Antibody Fv variants against a Methanocella MJ1316 domain protein

The starting design is an antibody Fv that sits across the strands and neighbouring loops of its target, the MJ1316 RNA cyclic group end recognition domain-containing protein from Methanocella. Every structure and binding outcome here is computed, and nothing has been measured.

Target: MVTPRDVLNRLKWKEGESIGEATVFYVHRGAPGDSKAISGADIVDLGGFCFELNTGTCIPYHRVYKITYRGRTVFERYKKRADERGI

Starting design: VH: QVQLQQSGPRLVRPSQTLSLTCAISGDSVSNTRALWSWIRQSPSRGLEWLGRTLYSSKWYNDYAVSVKSRITVNPDTSRNQFTLQLNSVTPEDTALYYCARRPLGEDRSIIWGQGTLVTVSS VL: QSALTQPASVSGSPGQSITISCTGTSSDTDLIDMLSWYQQHPDKAPKVLLYELSKRPSGVSSRFSGSKSGNTASLTISGLQAEDQADYHCSSSSIDIPGVFGGGTKLTVL

Modelled complex:
């Protein structure tokens, strides 16, 4: 089973891949549709529980519901409601 | 070696604006890999994060909800410093104020200023 | 009240191991996974000991370790030394809460 962390690490470290060509979609309370999308280029660190953006925000991996890469979906799961906690 | 030097008044009257400055040496306030923060400490409330600024193509600011209506953090690239402004202070704002630098990424070692004890009193 | 709760004080004797707890007061376990620990000696600024629950910055002794159980994080100090006498603060953030500190724990070395 592939996790968001596994996908992002593969895109960062695998030869021929570029995390900067990914788009990461995550649940964010208060945003339109309780969702935000960011470019993989904005990620400055892939931690154990969250990834850090160049804005200083850390996004928990369990909030991620979709990742696209070069226009194709490479990770997807159901989108949790804003008032749910991830597993 | 990065160092943070704080300055500003130690006594402020209620309803006035508290203004503190944090001067940076050994780094730039526009460093895209550093967060510049204000934190305060009081016996009754302990440590409280107040707000931060970060440059990443533009300035991003974030503030604690408890002070969001009264606080501004302003970077100044020409003087290589950042300031805290806290409006409409009350005696509840009496605290030891720190500026701090936190690097983005894996090694998150924070560098703190020396601290400024600010008393809000008539 | 803070979203993070610590005991007010803990004590131990030299050479012992002690544990300081930090418990989330909401069901949001994200705070515990991204939790940091700070040590503060009198009249000094806090110093980071651990971040992301258990990661140790360069220069921090391996006597300091972090763990969690449910919604409670624990800082463990092994081989307690006199210089460990200090205040200890837990701190965290989430998407919804950009910064929060626990109330702090005073450690006394007997």
């Amino acid at each position: 089973m592939v996790t968001p962390r596994d996908v992002l690490n593969r895109l960062k470290w695998k030869e021929g891949e570029s995390i900067g060509e990914a788009t990461v979609f995550y649940v964010h309370r208060g945003a339109p549709g309780d969702s935000k999308a960011i470019s993989g280029a904005d990620i400055v660190d892939l931690g154990g529980f969250c990834f850090e953006l160049n804005t200083g925000t850390c996004i928990p991996y369990h909030r991620v519901y979709k990742i696209t890469y070069r226009g194709r979906t490479v990770f997807e799961r159901y989108k949790k409601r804003a008032d749910e906690r991830g597993i | 070696q990065v160092q943070l030097q704080q300055s500003g008044p130690r006594l402020v009257r209620p309803s006035q604006t508290l203004s503190l400055t944090c001067a940076i040496s050994g780094d730039s306030v526009s460093n895209t890999r550093a967060l510049w923060s204000w934190i305060r400490q009081s016996p009754s409330r302990g440590l409280e994060w107040l707000g931060r600024t970060l440059y990443s193509s533009k300035w991003y600011n974030d503030y604690a909800v408890s002070v969001k209506s009264r606080i501004t953090v302003n970077p100044d690239t020409s003087r290589n410093q950042f300031t805290l402004q806290l409006n409409s202070v009350t005696p509840e704002d009496t605290a030891l104020y720190y500026c701090a630098r936190r690097p983005l990424g894996e090694d998150r070692s924070i560098i703190w200023g020396q601290g400024t004890l600010v008393t809000v009193s008539s | 009240q803070s979203a993070l709760t610590q005991p007010a004080s803990v004590s131990g004797s030299p050479g012992q191991s002690i544990t300081i707890s930090c418990t989330g007061t909401s069901s949001d376990t994200d705070l515990i996974d991204m939790l940091s620990w700070y040590q503060q000696h009198p009249d000094k600024a806090p110093k980071v000991l651990l971040y992301e629950l258990s990661k140790r910055p360069s220069g921090v002794s391996s006597r300091f370790s972090g763990s969690k159980s449910g919604n409670t994080a624990s800082l463990t100090i092994s081989g307690l030394q006199a210089e460990d006498q200090a205040d200890y603060h837990c701190s965290s953030s989430s998407i919804d809460i950009p910064g929060v500190f626990g109330g702090g724990t005073k450690l006394t070395v007997l």

Heavy and light chain residues carry H: and L:, target residues have no prefix, and numbering is sequential along each chain. H:R102 and H:R108 form salt bridges with E52, the H:G105 backbone hydrogen bonds to it, and H:L104 lies against V44, E52 and N54. CDR-H2 covers N54 to G56. On the light side, L:D30 pairs with R63, L:M34 rests on C50 and C58, and L:I95 nestles among Y26, H28, I59, P60 and R63. Each mutant is built on the running best and compared with it, beginning with this design.

The mutant combining H:R108W, L:I95T and L:D96I is predicted to be deleterious. It has no reliable pose, so its contacts are unknown. It gives up the charges that pair H:R108 with E52 and L:D96 with R29 and R63, a plausible cost.

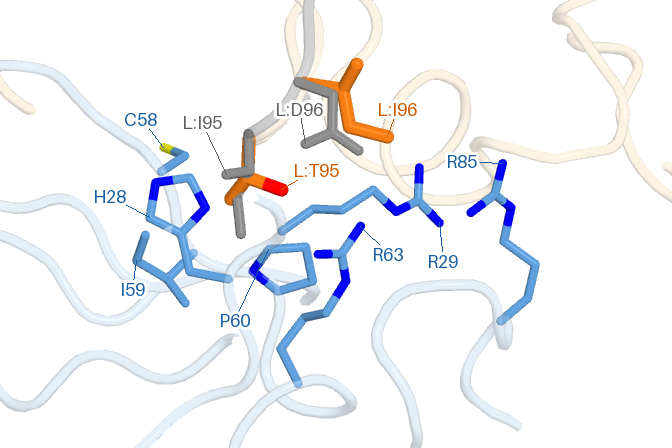
L:I95T and L:D96I overlaid on the earlier pose near H28, R29 and R63, with old side chains gray, new ones orange and target residues blue. Throughout, dashed lines are the polar contacts of just the one model drawn; the text counts only contacts that most of the models share.

H:L54Q with H:L104M is predicted to be strongly deleterious. The leucines lie against T55 and the V44, E52 and N54 patch, respectively, and the mutant cannot be placed with confidence. Longer, more flexible side chains may fit these surfaces poorly.

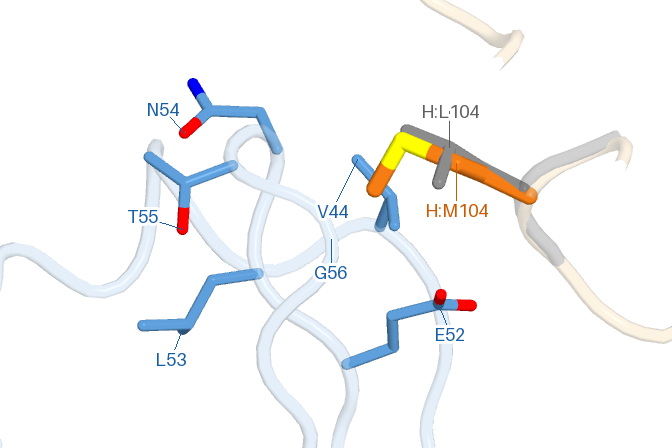
H:L104M on the earlier pose, beside V44, E52 and N54.

For H:L104N, L:E52S and L:I95E, the prediction is strongly deleterious, with no dependable pose. Serine removes a like charge near D45, but probably also a hydrogen bond to the G48 backbone. Making both hydrophobic side chains polar may outweigh any relief.

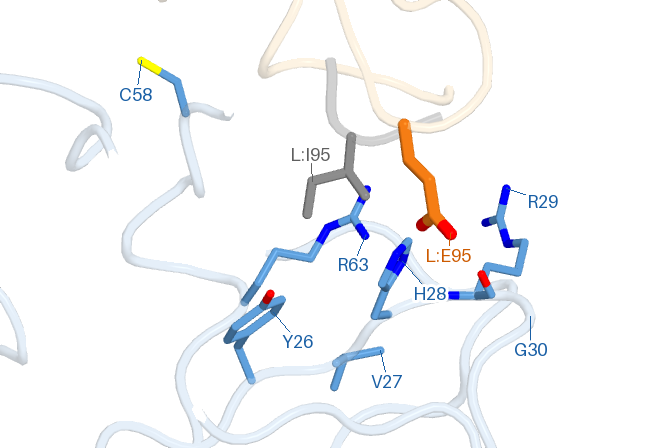
L:I95E on the earlier pose, near Y26, H28 and R63.

Together, H:L104H and H:R108Y are predicted to be strongly deleterious. The binding mode becomes uncertain. Tyrosine cannot keep the arginine's salt bridge to E52, and the new rings may crowd that part of the target.

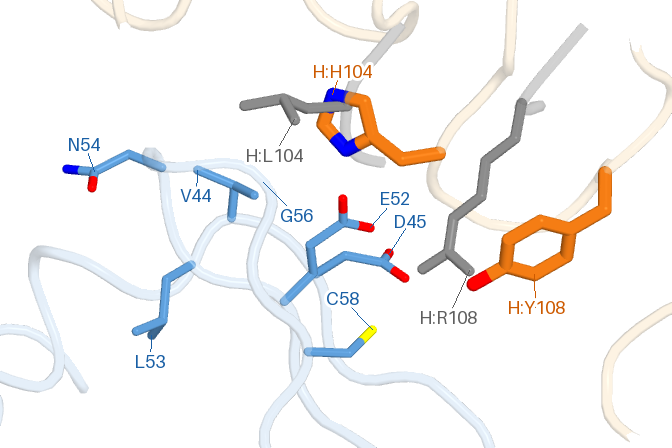
H:L104H and H:R108Y with V44, E52 and N54.

A mutant carrying H:R52D, L:D28M and L:D30E is predicted to be strongly deleterious and has no trustworthy placement. The charge beside G56 is reversed, and the longer glutamate may disturb the hydrogen bond to H62 and salt bridge to R63 made by L:D30. L:D28 only grazes R85 to begin with.

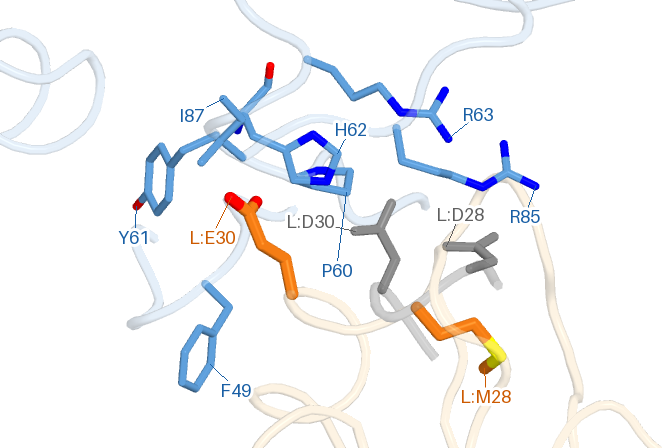
L:D30E and L:D28M on the earlier pose, near H62, R63 and R85.

Pairing L:D33N with L:D96G is predicted to be strongly deleterious. No clear pose emerges. Asparagine leaves a polar group where L:D33 meets F49, while glycine removes the charge facing R29 and R63 and may loosen CDR-L3.

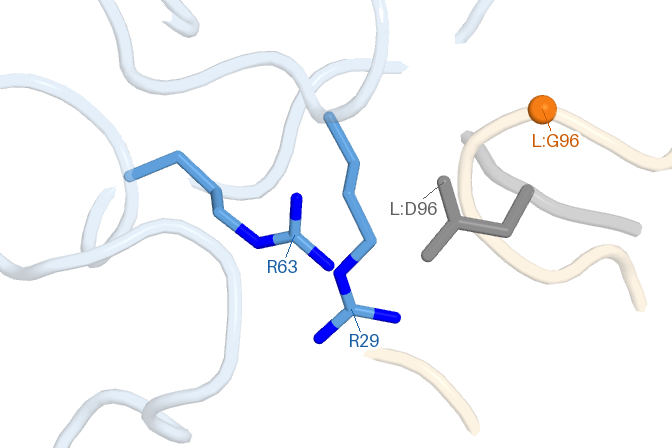
L:D96G on the earlier pose, with R29 and R63.

H:R52K with L:D33L is predicted to be beneficial, and this becomes the running best. Where aspartate meets only F49, leucine reaches F49, C50 and P60, and L:L53 also settles against F49. Lysine leaves G56 and just brushes T55. H:L35 loses its packing on G56, L:I95 its packing on P60, and L:E52 its hydrogen bond to G48. Better cover of a nonpolar patch is a likely explanation, although neither replacement is tested alone.

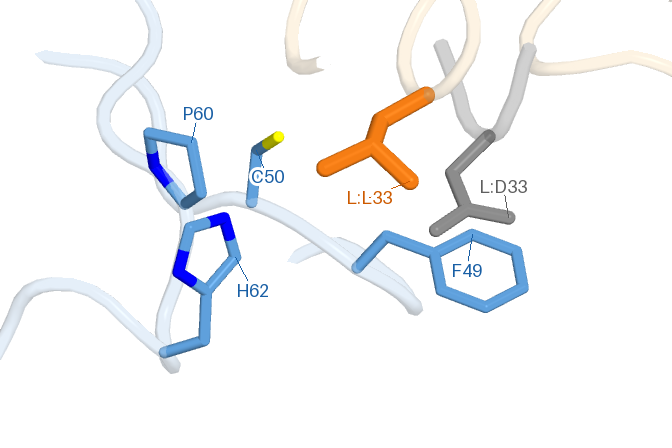
L:D33L with F49, C50, P60 and H62.

The set H:S56N, L:S26V and L:D30L is predicted to be strongly deleterious, leaving the pose unresolved. The serines have little or no contact in the running best, so suspicion falls on L:D30, whose polar bonds to H62 and R63 leucine cannot make.

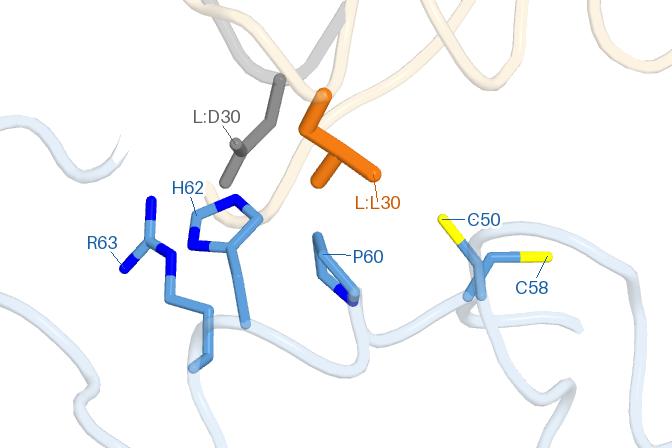
L:D30L on the earlier pose, near P60, H62 and R63.

With H:L35I, H:E106L and L:D96M, the predicted effect is strongly deleterious, and no convincing complex results. In the running best, H:L35 skims T55 and G56, H:E106 skims D45, and L:D96 no longer has a stable partner. These contacts do not explain the drop.

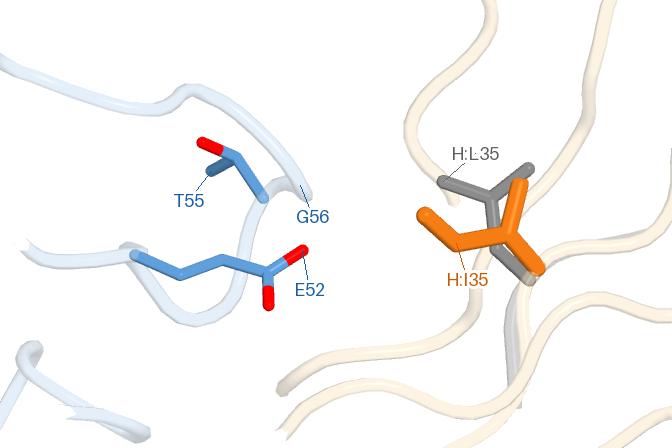
H:L35I with E52, T55 and G56.

Combining H:Y60N, L:D28Q and L:M34I is predicted to be beneficial, and all three carry forward. Isoleucine keeps the methionine's contacts with C50 and C58, H:N60 touches T55 more lightly than tyrosine does, and L:Q28 stays off the target. L:L33 slips off C50. A more rigid side chain over the cysteines may help, but the contacts show no obvious gain.

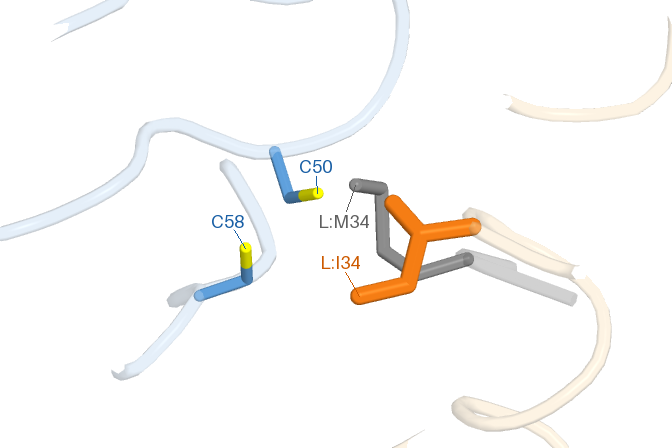
L:M34I against C50 and C58.

H:K52R plus H:L54V is predicted to be beneficial and gives the new running best. Where lysine hardly reaches T55, arginine hydrogen bonds to its backbone and lies against G56. Valine keeps the leucine's contact with T55. Packing returns for H:L35 on G56, H:N60 on T55 and L:L33 on C50, though H:R102 loses a hydrogen bond to the G56 backbone. The pair seems to fit this target loop more closely.

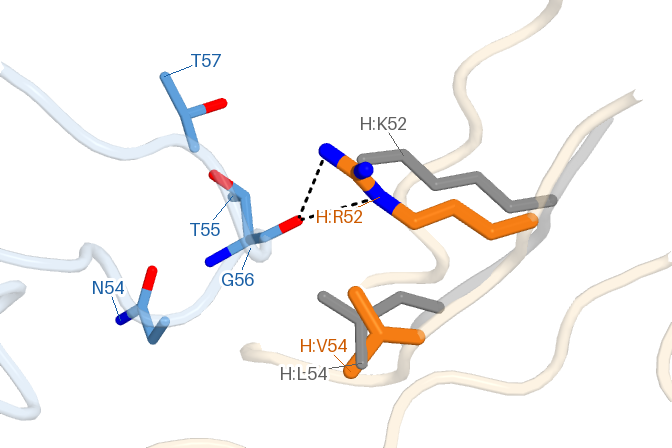
H:L54V and H:K52R along N54, T55, G56 and T57.

The prediction for H:L104N, L:I34M and L:I95E is deleterious. H:N104 touches V44 instead of E52 and N54, while methionine keeps C50 and C58. L:E95 gains hydrogen bonds to Y26 and H28 and salt bridges with K36 and R63, but leaves P60. These polar bonds may not repay the cost of burying a charge and losing hydrophobic packing.

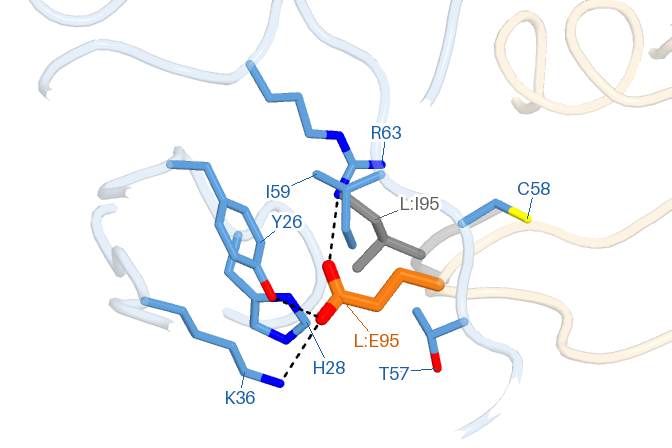
L:I95E among Y26, H28, K36 and R63.

Introducing H:R102N and L:Q28S is predicted to be strongly deleterious, with no credible pose. Since L:Q28 has no lasting contact, the likelier cause is losing the salt bridge from H:R102 to E52, which short, neutral asparagine cannot supply.

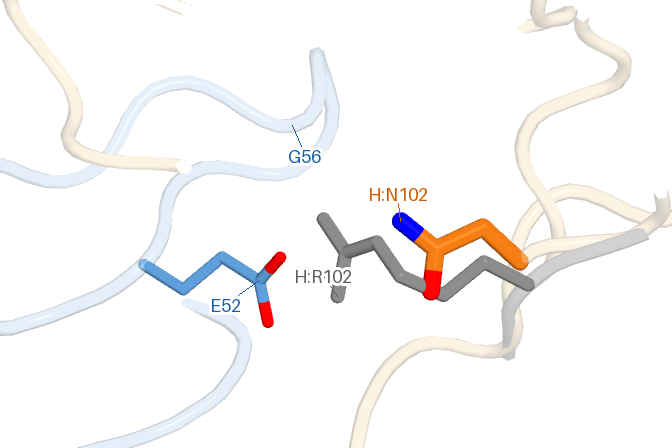
H:R102N on the earlier pose, with E52 and G56.

Taken together, H:R33N, H:S56A and H:E106G are predicted to be neutral, so the running best stays. H:N33 loses the contact with V44, and alanine still touches N54 but lacks the serine's hydrogen bond. Glycine removes a negative charge near D45, which may offset those losses.

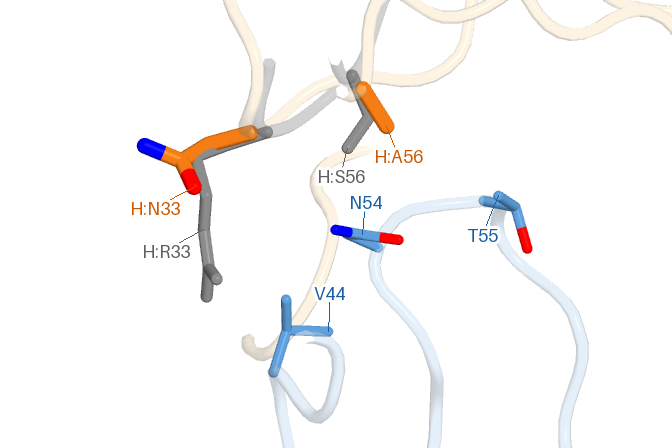
H:S56A and H:R33N with V44, N54 and T55.

The H:V54T, H:G105K and L:D30Y mutant is predicted to be strongly deleterious and cannot be positioned reliably. Threonine adds polarity beside T55, lysine may crowd the backbone hydrogen bond to E52, and tyrosine lacks the charge that pairs with R63. Any of these could contribute.

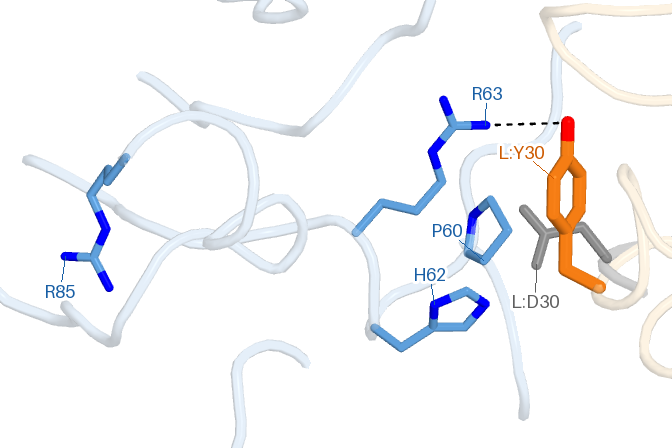
L:D30Y near P60, H62 and R63.

For H:S56R, L:T29V and L:L33Q, the predicted result is strongly deleterious, and the pose is uncertain. Arginine may be too large for the serine's place at N54, and glutamine brings a polar amide to the F49, C50 and P60 patch. L:T29 has no stable contact to lose.

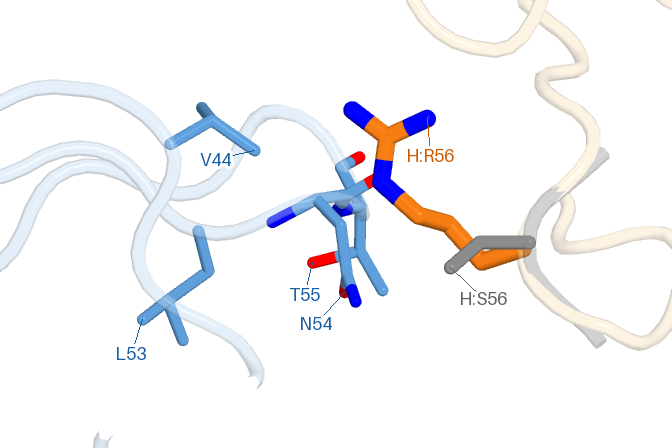
H:S56R on the earlier pose, near V44, N54 and T55.

H:S56G alongside L:L33Y is predicted to be deleterious. Glycine gives up the hydrogen bond and packing at N54. Tyrosine keeps F49 and P60 but trades C50 for H62, so the ring may fit less well than leucine, though either replacement could be responsible.

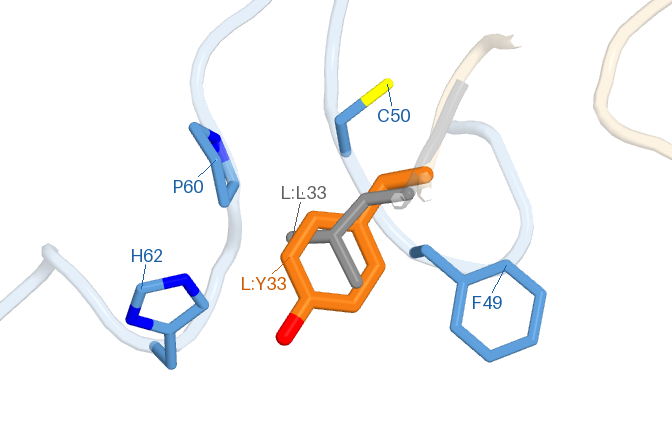
L:L33Y with F49, C50, P60 and H62.

The overall best differs from the start by H:L54V, H:Y60N, L:D28Q, L:D33L and L:M34I, with H:R52 restored. It is predicted to bind far better than the start, and its interface is modelled with confidence.

Final design: VH: QVQLQQSGPRLVRPSQTLSLTCAISGDSVSNTRALWSWIRQSPSRGLEWLGRTVYSSKWNNDYAVSVKSRITVNPDTSRNQFTLQLNSVTPEDTALYYCARRPLGEDRSIIWGQGTLVTVSS VL: QSALTQPASVSGSPGQSITISCTGTSSQTDLILILSWYQQHPDKAPKVLLYELSKRPSGVSSRFSGSKSGNTASLTISGLQAEDQADYHCSSSSIDIPGVFGGGTKLTVL

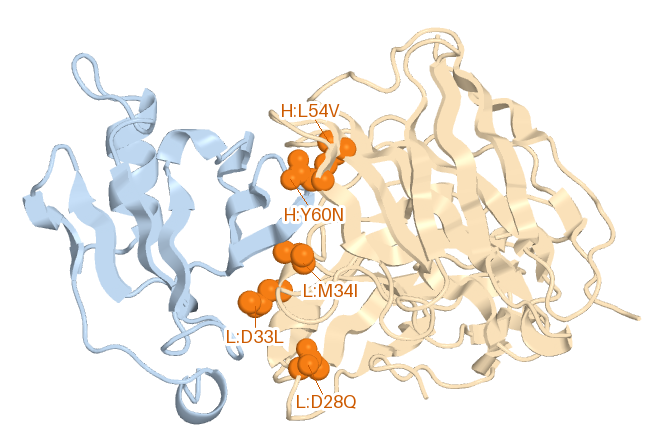
The whole final complex, with the target pale blue, the binder pale orange and side chains that differ from the start as orange spheres.

Because the replacements come in groups, the preference at any one position is an inference. The predictions favor arginines at H:102 and H:108 around target E52, with leucine at H:104 and glycine at H:105. They also favor aspartate at L:30, facing H62 and R63. Aliphatic side chains suit the nonpolar patches: L:L33 on F49, C50 and P60, L:I34 on C50 and C58, and L:I95 among Y26, H28 and I59. Along N54 to G56, the favored arrangement is arginine at H:52, compact valine at H:54, and a small residue at H:56, either serine or perhaps alanine. The predictions argue against removing the charges that pair with E52 or the one at L:30, making H:L104, L:L33 or L:I95 polar, and adding bulk at H:56 or H:105.